# A nanobody against an EFTu-like domain from Rubroshorea leprosula

A loop proline, contacted by two phenylalanines of the starting nanobody, marks this site on the translation elongation factor EFTu-like domain-containing protein of Rubroshorea leprosula. All structures and outcomes described here are computed, and none has been tested experimentally.

Target sequence: MPLVEWPCLFEVLDAVEIAPRDLKGPSRMPIIDKFKDMGTVVMGKVESGTMCEGDSLLVMPNKAQVKVLAIYCDEDKAIRAGPGENLQVKLSGIEEEDVLSGFVLCSVGKCFKL

Starting nanobody: QVQLQESGGGLVQPGGSLRLSCAASGRVGDRHDISWFRQAPGKEREFVATAVEDSYLMFYADSVQGRFTVSRDNAKNTVYLQMNSLKPEDTAVYYCAIGHKSKKGAPPHYWGQGTQVTVSS

In silico complex, binder last:
């Protein structure tokens, strides 16, 4: 395989690192609990994608359009969070009593599993 | 008004299967999501599955994904929940519910009376 036809290792790594601007890509977090704290806070573990403060998401199956106001990981505020992290996510656009266990906070393209 | 009637619950051993039915009567229309929820003793109601208003889209809670299949027969206004590989933690009263088609984001408006599913040795 000629070296000229493929990017060098640093170019591949840089492309991967540049791809992190797409960390706002599709995200999915099953909701395991919820509570009120001057608004609606949902709790779960991000299954896939990256969730960022300011994201516009859905709460399924209700199809509620919500906005991520704040993200907390182990009580520390975070601007973004990725897969495997346990989060508390403060939302606008849904009341706490309208969220049930088993609902999913997700980007439109990530709400359904294959 | 809309009335929902669940059926098909019962006692089954772990690993077994059951098929629940939810028959809807009244003016339901093809554009409603029909959902299954369940409530175990001492727990809050939790979501199980939805036959989304488009009859080919199905949405599942992660705890049942791959084991349960929801299907919809619009000609009969009936939704089915095929439950395979049942576990004791699936023990609950299962409810079907229909959301109001003009209120996205709101919880389901119409609920059935529930059918008991018990999974034990």

Residues are numbered sequentially along each chain, without an antibody numbering scheme. The proline is target Pro61, and the binder residues against it are Phe47 in the framework and Phe59 in CDR2. Binder Phe37 and Phe47 also meet target Phe103. Among the polar contacts, binder Asp33 pairs with target Lys63, and binder Asp62 with target Arg28 and Lys113.

## CDR2 and CDR3

The first candidate changes binder Phe59 to Ile. The original ring lies against target Met60, Pro61, Val104, Cys111 and Phe112. Placed in the starting design, the mutation shifts predicted binding very unfavorably. No reliable binding arrangement emerges, suggesting that this patch depends on the shape of the phenyl ring as well as its hydrophobicity.

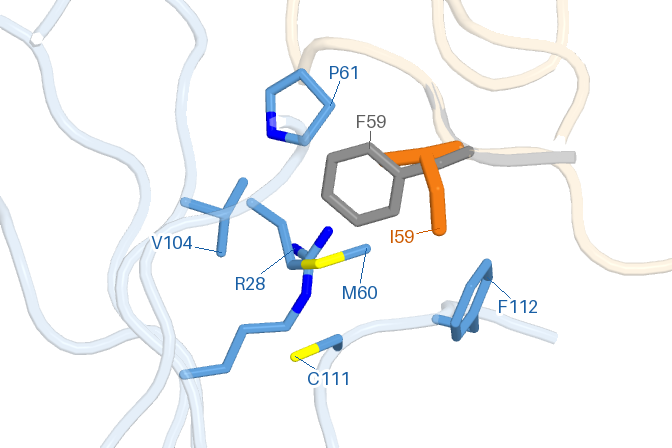
Phe59 to Ile, overlaid on the earlier pose near target Met60, Pro61 and Phe112, with the old side chain gray, the new one orange and target residues blue. In every panel, a dashed line is a polar contact in that particular model; the description keeps to bonds found in a majority of the models.

In CDR3, binder Ala106, which only grazes target Asn62, becomes Arg. The variant is predicted to preserve affinity, and the starting design is kept. The arginine forms a salt bridge with target Asp98, but the pairing may only offset the cost of desolvating and ordering a long, charged side chain.

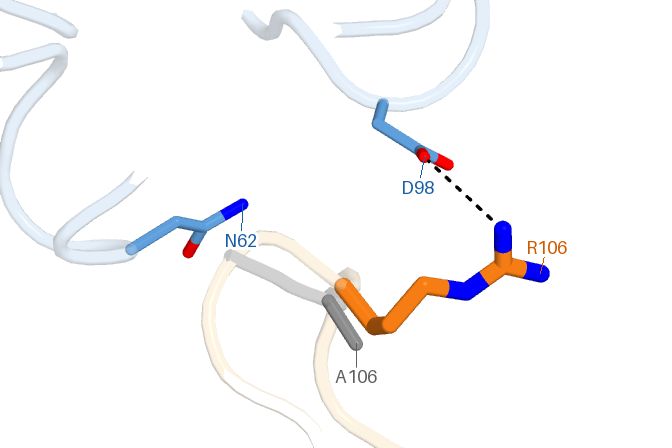
Ala106 to Arg, with target Asn62 and Asp98.

Binder Leu57 in CDR2 has marginal contact with target Phe112 and is mutated to Tyr. This candidate is expected to lose affinity and is set aside. The tyrosine rests against Phe112, and binder Thr50 gains contact with target Pro61. These added contacts do not explain the loss.

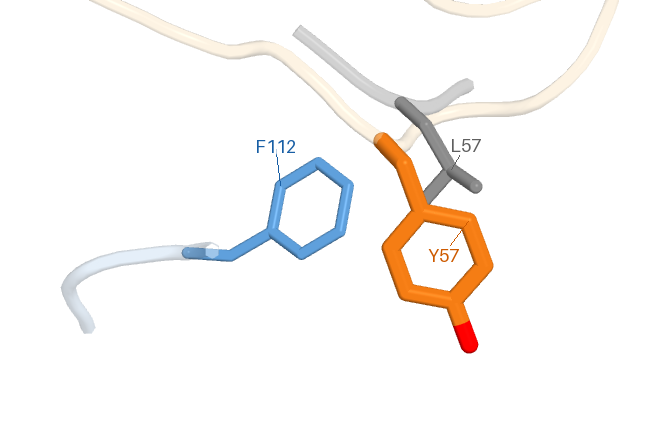
Leu57 to Tyr, with target Phe112.

The next mutation is Pro107 to Ala in CDR3, where the binder's proline leans on target Asp98. In the model, this variant seems to bind more strongly, and it becomes the best design so far. Ala107 keeps the contact and adds a hydrogen bond from its backbone to Asp98, while binder Thr50 meets target Pro61. Proline has no amide hydrogen to donate, so freeing that group is a likely source of the gain.

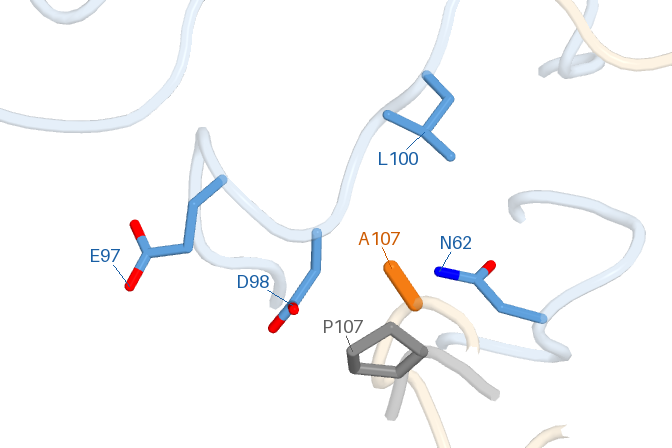
Pro107 to Ala, with target Asn62, Glu97, Asp98 and Leu100.

With Ala107 carried forward, binder Phe59, still on the patch around target Met60 and Pro61, is changed to Tyr. All told, the variant is predicted to bind far more weakly and is dropped. Its position on the target is uncertain. Tyrosine adds only a hydroxyl, which may lack room or a hydrogen-bonding partner on this largely nonpolar surface.

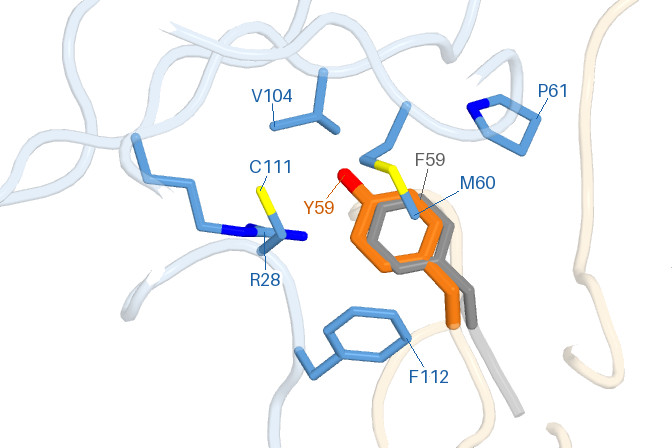
Phe59 to Tyr, with target Met60, Pro61, Val104, Cys111 and Phe112.

Another candidate combines Phe59 to Tyr with Ala106 to Tyr. Binder Phe59 covers the Met60 patch of the target, while Ala106 brushes target Asn62 and Asp98. Introduced into the best design so far, the pair sharply weakens predicted binding, and no dependable pose results. Tyr59 alone is enough for such a loss, so little can be learned about Tyr106.

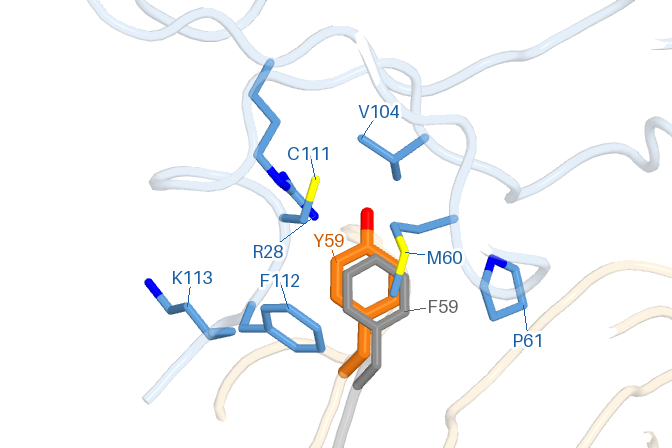
Phe59 to Tyr in the double mutant, with target Met60, Pro61, Val104 and Phe112.

## The residues around target Pro61

Binder Thr50 in CDR2, now touching target Pro61, becomes Ile. The variant is computed to lower affinity greatly and is not kept. Ile50 still meets the proline, but binder Phe59 loses it and contacts target Cys106, while the backbone of binder Tyr60 hydrogen-bonds to target Arg28. The larger side chain may displace Phe59 from its preferred seat.

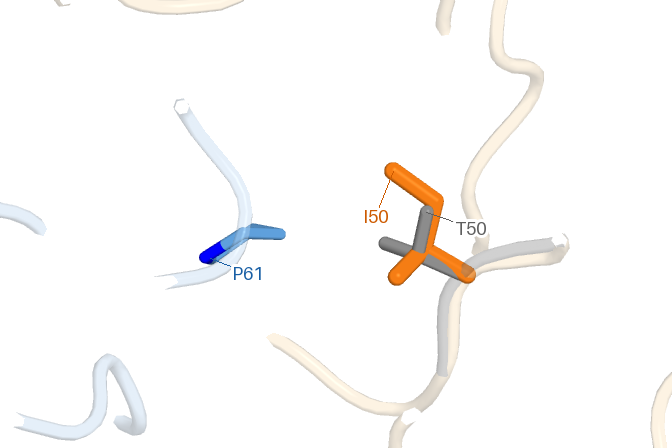
Thr50 to Ile beside target Pro61, with the old binder overlaid on the new pose.

In CDR1, binder Asp33 forms a salt bridge with target Lys63 and is mutated to Ser. This variant is expected to lose much of its affinity, and the model cannot place it reliably. Serine is shorter and uncharged, so it probably leaves the lysine without a suitable partner in this design. Asp33 is retained.

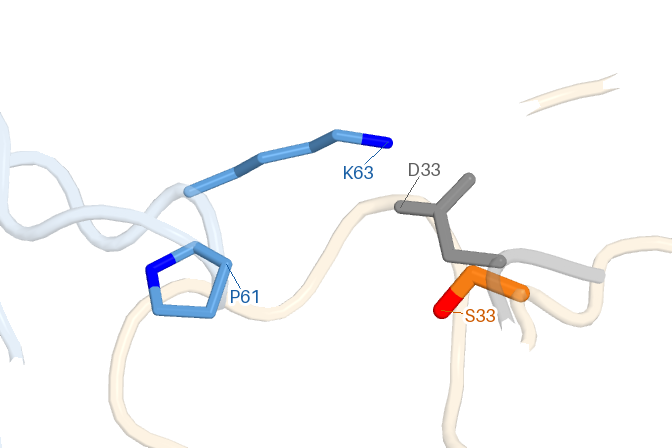
Asp33 to Ser, overlaid on the earlier pose near target Pro61 and Lys63.

Next, binder Phe59 becomes Thr, replacing the ring that spans target Met60, Pro61, Val104, Cys111 and Phe112. The modelled variant appears to bind much less strongly than the best design so far. Thr59 touches Met60 and hydrogen-bonds to the backbone of Cys111. Binder Leu57 reaches target Leu114, and the backbones of binder Met58 and Tyr60 bond to target Lys113 and Arg28, respectively. These rearranged contacts apparently cannot replace the ring's broad nonpolar coverage.

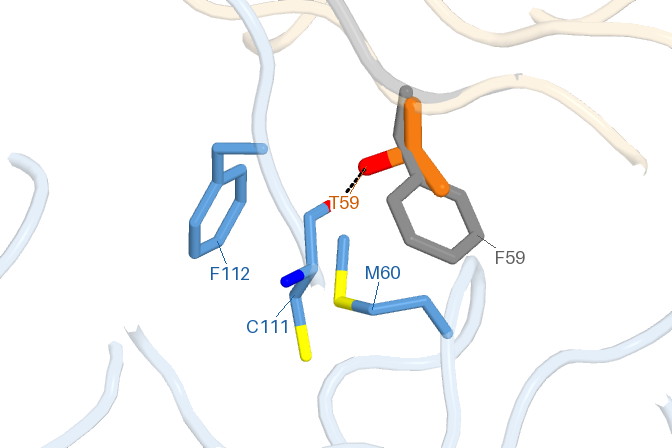
Phe59 to Thr near target Met60, Cys111 and Phe112, with the old binder overlaid on the new pose.

Phe59 to Ala is then paired with Gly105 to Arg. Binder Phe59 sits on the same target patch, and the backbone of Gly105 in CDR3 hydrogen-bonds to target Asn62. Overall, predicted binding is far weaker, with no credible pose, and neither mutation is kept. Removing the ring and crowding the glycine position could each be harmful, but this candidate does not separate them.

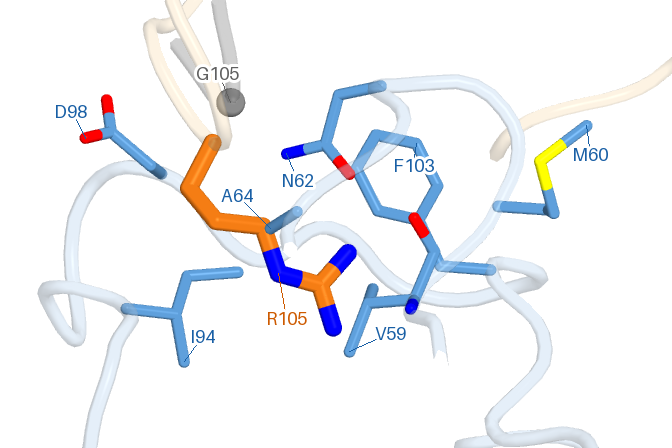
Gly105 to Arg in the double mutant, overlaid on the earlier pose near target Asn62, Ala64 and Asp98.

Binder Met58 in CDR2, in only faint contact with target Phe112, is changed to Ile. The mutation leaves predicted binding about where it was, and methionine stays. Isoleucine makes the same faint contact, suggesting that this side chain contributes little to the interface.

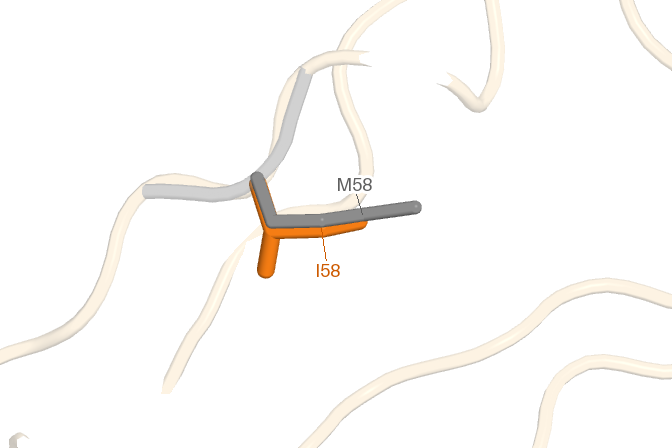
Met58 to Ile, with no target residue close enough to be drawn.

## CDR3 and the neighboring loops

The following candidate carries Lys104 to Tyr and Pro108 to Val, both in CDR3. Binder Lys104 skims target Asn62 and Lys63, while Pro108 has no persistent target contact. The variant is predicted to lower affinity severely and is discarded. No trustworthy complex is obtained. Losing the proline might loosen the loop, although the two mutations are not separated here.

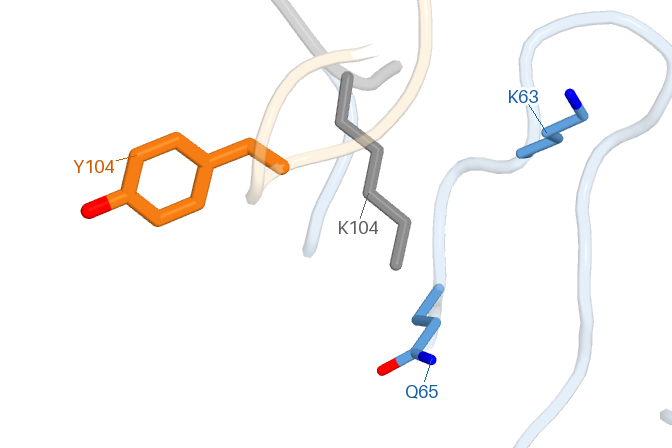
Lys104 to Tyr in the double mutant, overlaid on the earlier pose near target Lys63 and Gln65.

Phe59 to Ile returns, now in the binder containing Ala107, where the ring still covers the target patch from Met60 to Phe112. This variant is expected to lose a great deal of affinity. Its pose is again unresolved, so the altered CDR3 does not appear to relieve the need for phenylalanine.

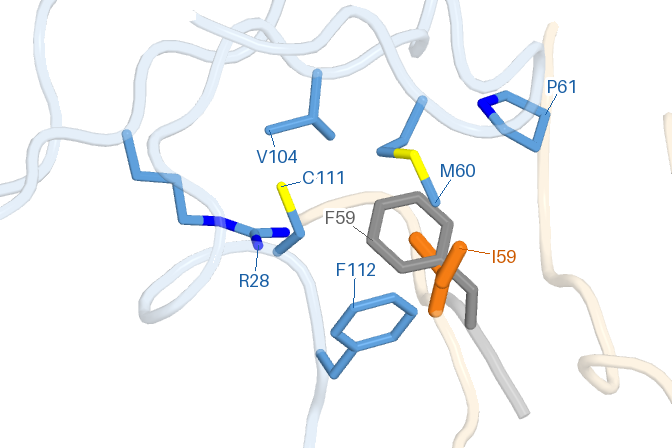
Phe59 to Ile, with target Met60, Pro61, Val104, Cys111 and Phe112.

Ser102 to Asp and Ala106 to Arg are next introduced together in CDR3. Binder Ser102 makes no lasting target contact, and Ala106 lightly touches target Asn62 and Asp98. The variant seems to bind more strongly in the model and becomes the best design so far, with both mutations carried forward. Arg106 lies against Asp98 and forms a salt bridge with it, while Asp102 has no steady target partner. Arg106 alone made little difference when Pro107 was present, so the gain could reflect Asp102, the neighboring Ala107 or the combination.

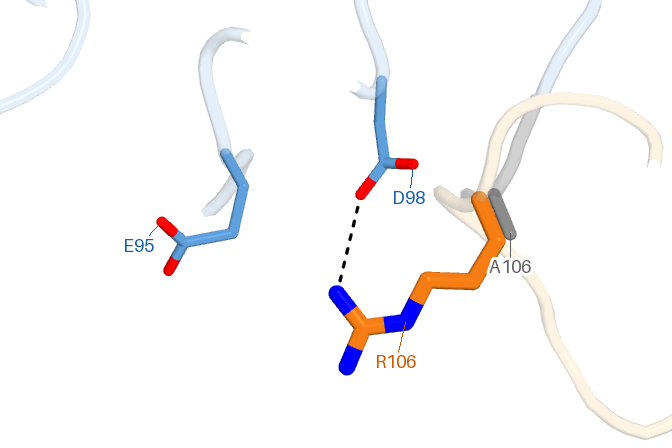
Ala106 to Arg in the double mutant, with target Glu95 and Asp98.

Binder Gly105, whose backbone hydrogen-bonds to target Asn62, is then mutated to Thr. On balance, the variant is computed to bind far more weakly, and glycine stays. Thr105 contacts target Ala64, but binder Arg106 loses its salt bridge with target Asp98 and binder Gln65 leaves target Lys113. The loop may need a conformation or a close approach that a side chain here obstructs.

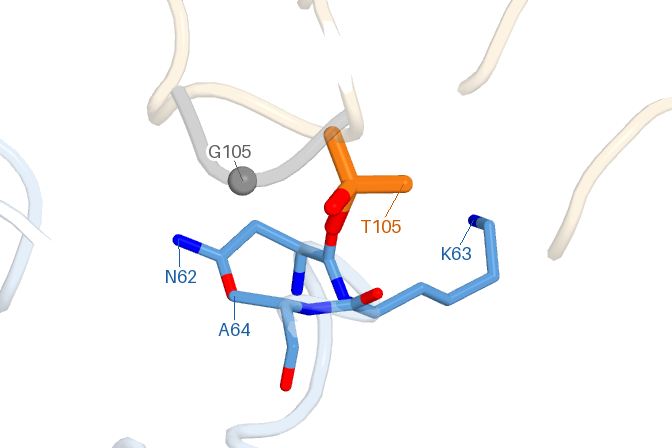
Gly105 to Thr, with target Asn62, Lys63 and Ala64.

Another candidate combines Val28 to Ile in CDR1 with Pro108 to Arg in CDR3. Neither original binder residue touches the target consistently. Together the mutations shift predicted binding unfavorably and are not kept. Ile28 makes no steady contact, Arg108 forms a salt bridge with target Asp98, and binder Ala107 meets target Asn62. However, binder Gly105 loses its hydrogen bonds to Asn62, and Arg106 no longer lies closely against Asp98. The loop rearrangement may cost more than the new charge pair returns, though neither mutation is tested alone.

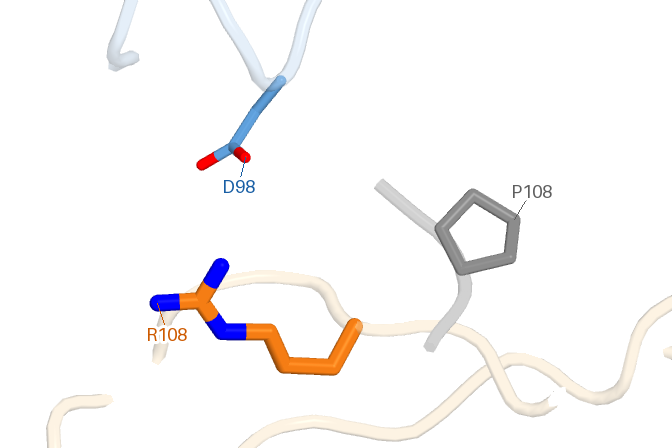
Pro108 to Arg in the double mutant, with target Asp98.

## The surroundings of target Lys63

Binder Val52 in CDR2, which at this stage just reaches target Lys63, becomes Tyr. The variant is predicted to enhance affinity and takes over as the best design so far. Tyr52 lies against target Met60, Pro61 and Lys63 and hydrogen-bonds to the backbone of Pro61. The ring probably covers surface that valine cannot reach, with its hydroxyl finding a partner. The salt bridge from binder Asp33 to Lys63 is lost, so that particular pairing appears dispensable in this setting.

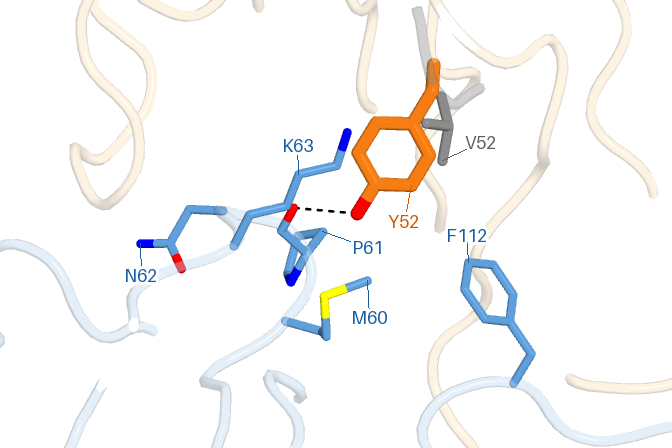
Val52 to Tyr, with target Met60, Pro61, Asn62, Lys63 and Phe112.

Binder Lys104, at the fringe of target Asn62 and Lys63, is changed to Tyr on its own. The variant is expected to keep about the same affinity and is not adopted. Tyr104 rests against Lys63 without evident benefit. This tolerance points toward Val108 as the problem in the earlier pair, although the surrounding design has since changed.

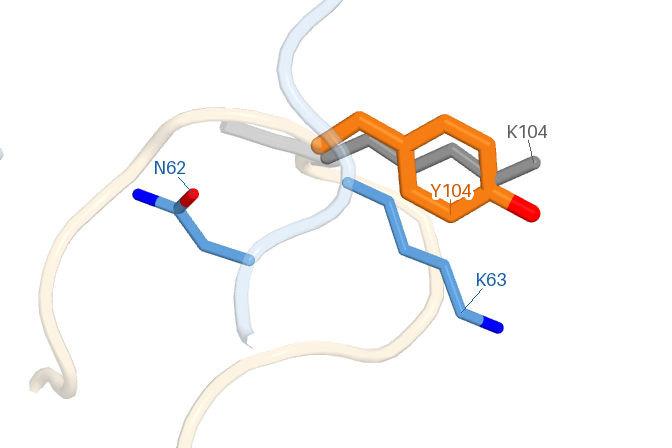
Lys104 to Tyr, with target Asn62 and Lys63.

## The complete interface

The best design overall carries Val52 to Tyr, Ser102 to Asp, Ala106 to Arg and Pro107 to Ala. It is predicted to bind far better than the starting nanobody, and its interface is modelled with confidence.

Final nanobody: QVQLQESGGGLVQPGGSLRLSCAASGRVGDRHDISWFRQAPGKEREFVATAYEDSYLMFYADSVQGRFTVSRDNAKNTVYLQMNSLKPEDTAVYYCAIGHKDKKGRAPHYWGQGTQVTVSS

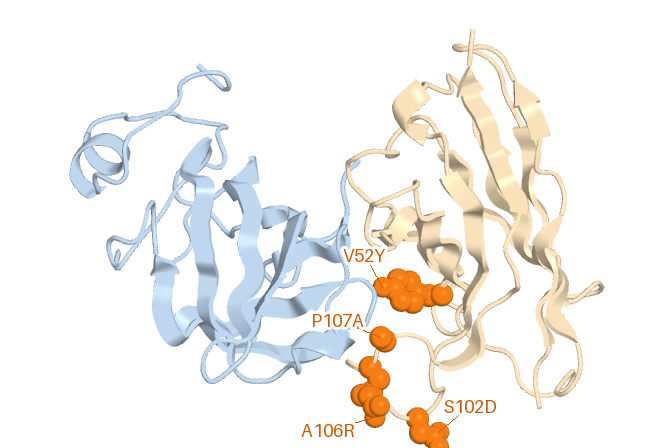
The final complex, with the target pale blue, the binder pale orange and side chains that differ from the start shown as orange spheres.

The predictions favor an aromatic core around target Met60 and Pro61. Binder position 59 calls for phenylalanine, since Ile, Thr and even Tyr bring large predicted losses. Position 52 suits tyrosine, which combines nonpolar contact with a hydrogen bond to the target backbone. Framework Phe37 and Phe47 extend this core over target Leu100 and Phe103, although neither is varied.

At the polar edge, the predictions favor glycine at binder position 105 against target Asn62, and alanine at 107, whose backbone can donate a hydrogen bond to target Asp98. Arg106 also pairs with Asp98, with a predicted gain seen only alongside Asp102 and Ala107. Acidic binder residues meet the target's basic ones: Asp54 pairs with Lys63 in the final model, and Asp62 with Arg28.

The predictions argue against Ile at binder position 50, Tyr at 57, Ser at 33 and side chains at 105, and more tentatively against replacing Pro108. Positions 58 and 104 appear more tolerant. Added contacts are best avoided when they disturb the seat of binder Phe59 or the CDR3 backbone against target Asn62.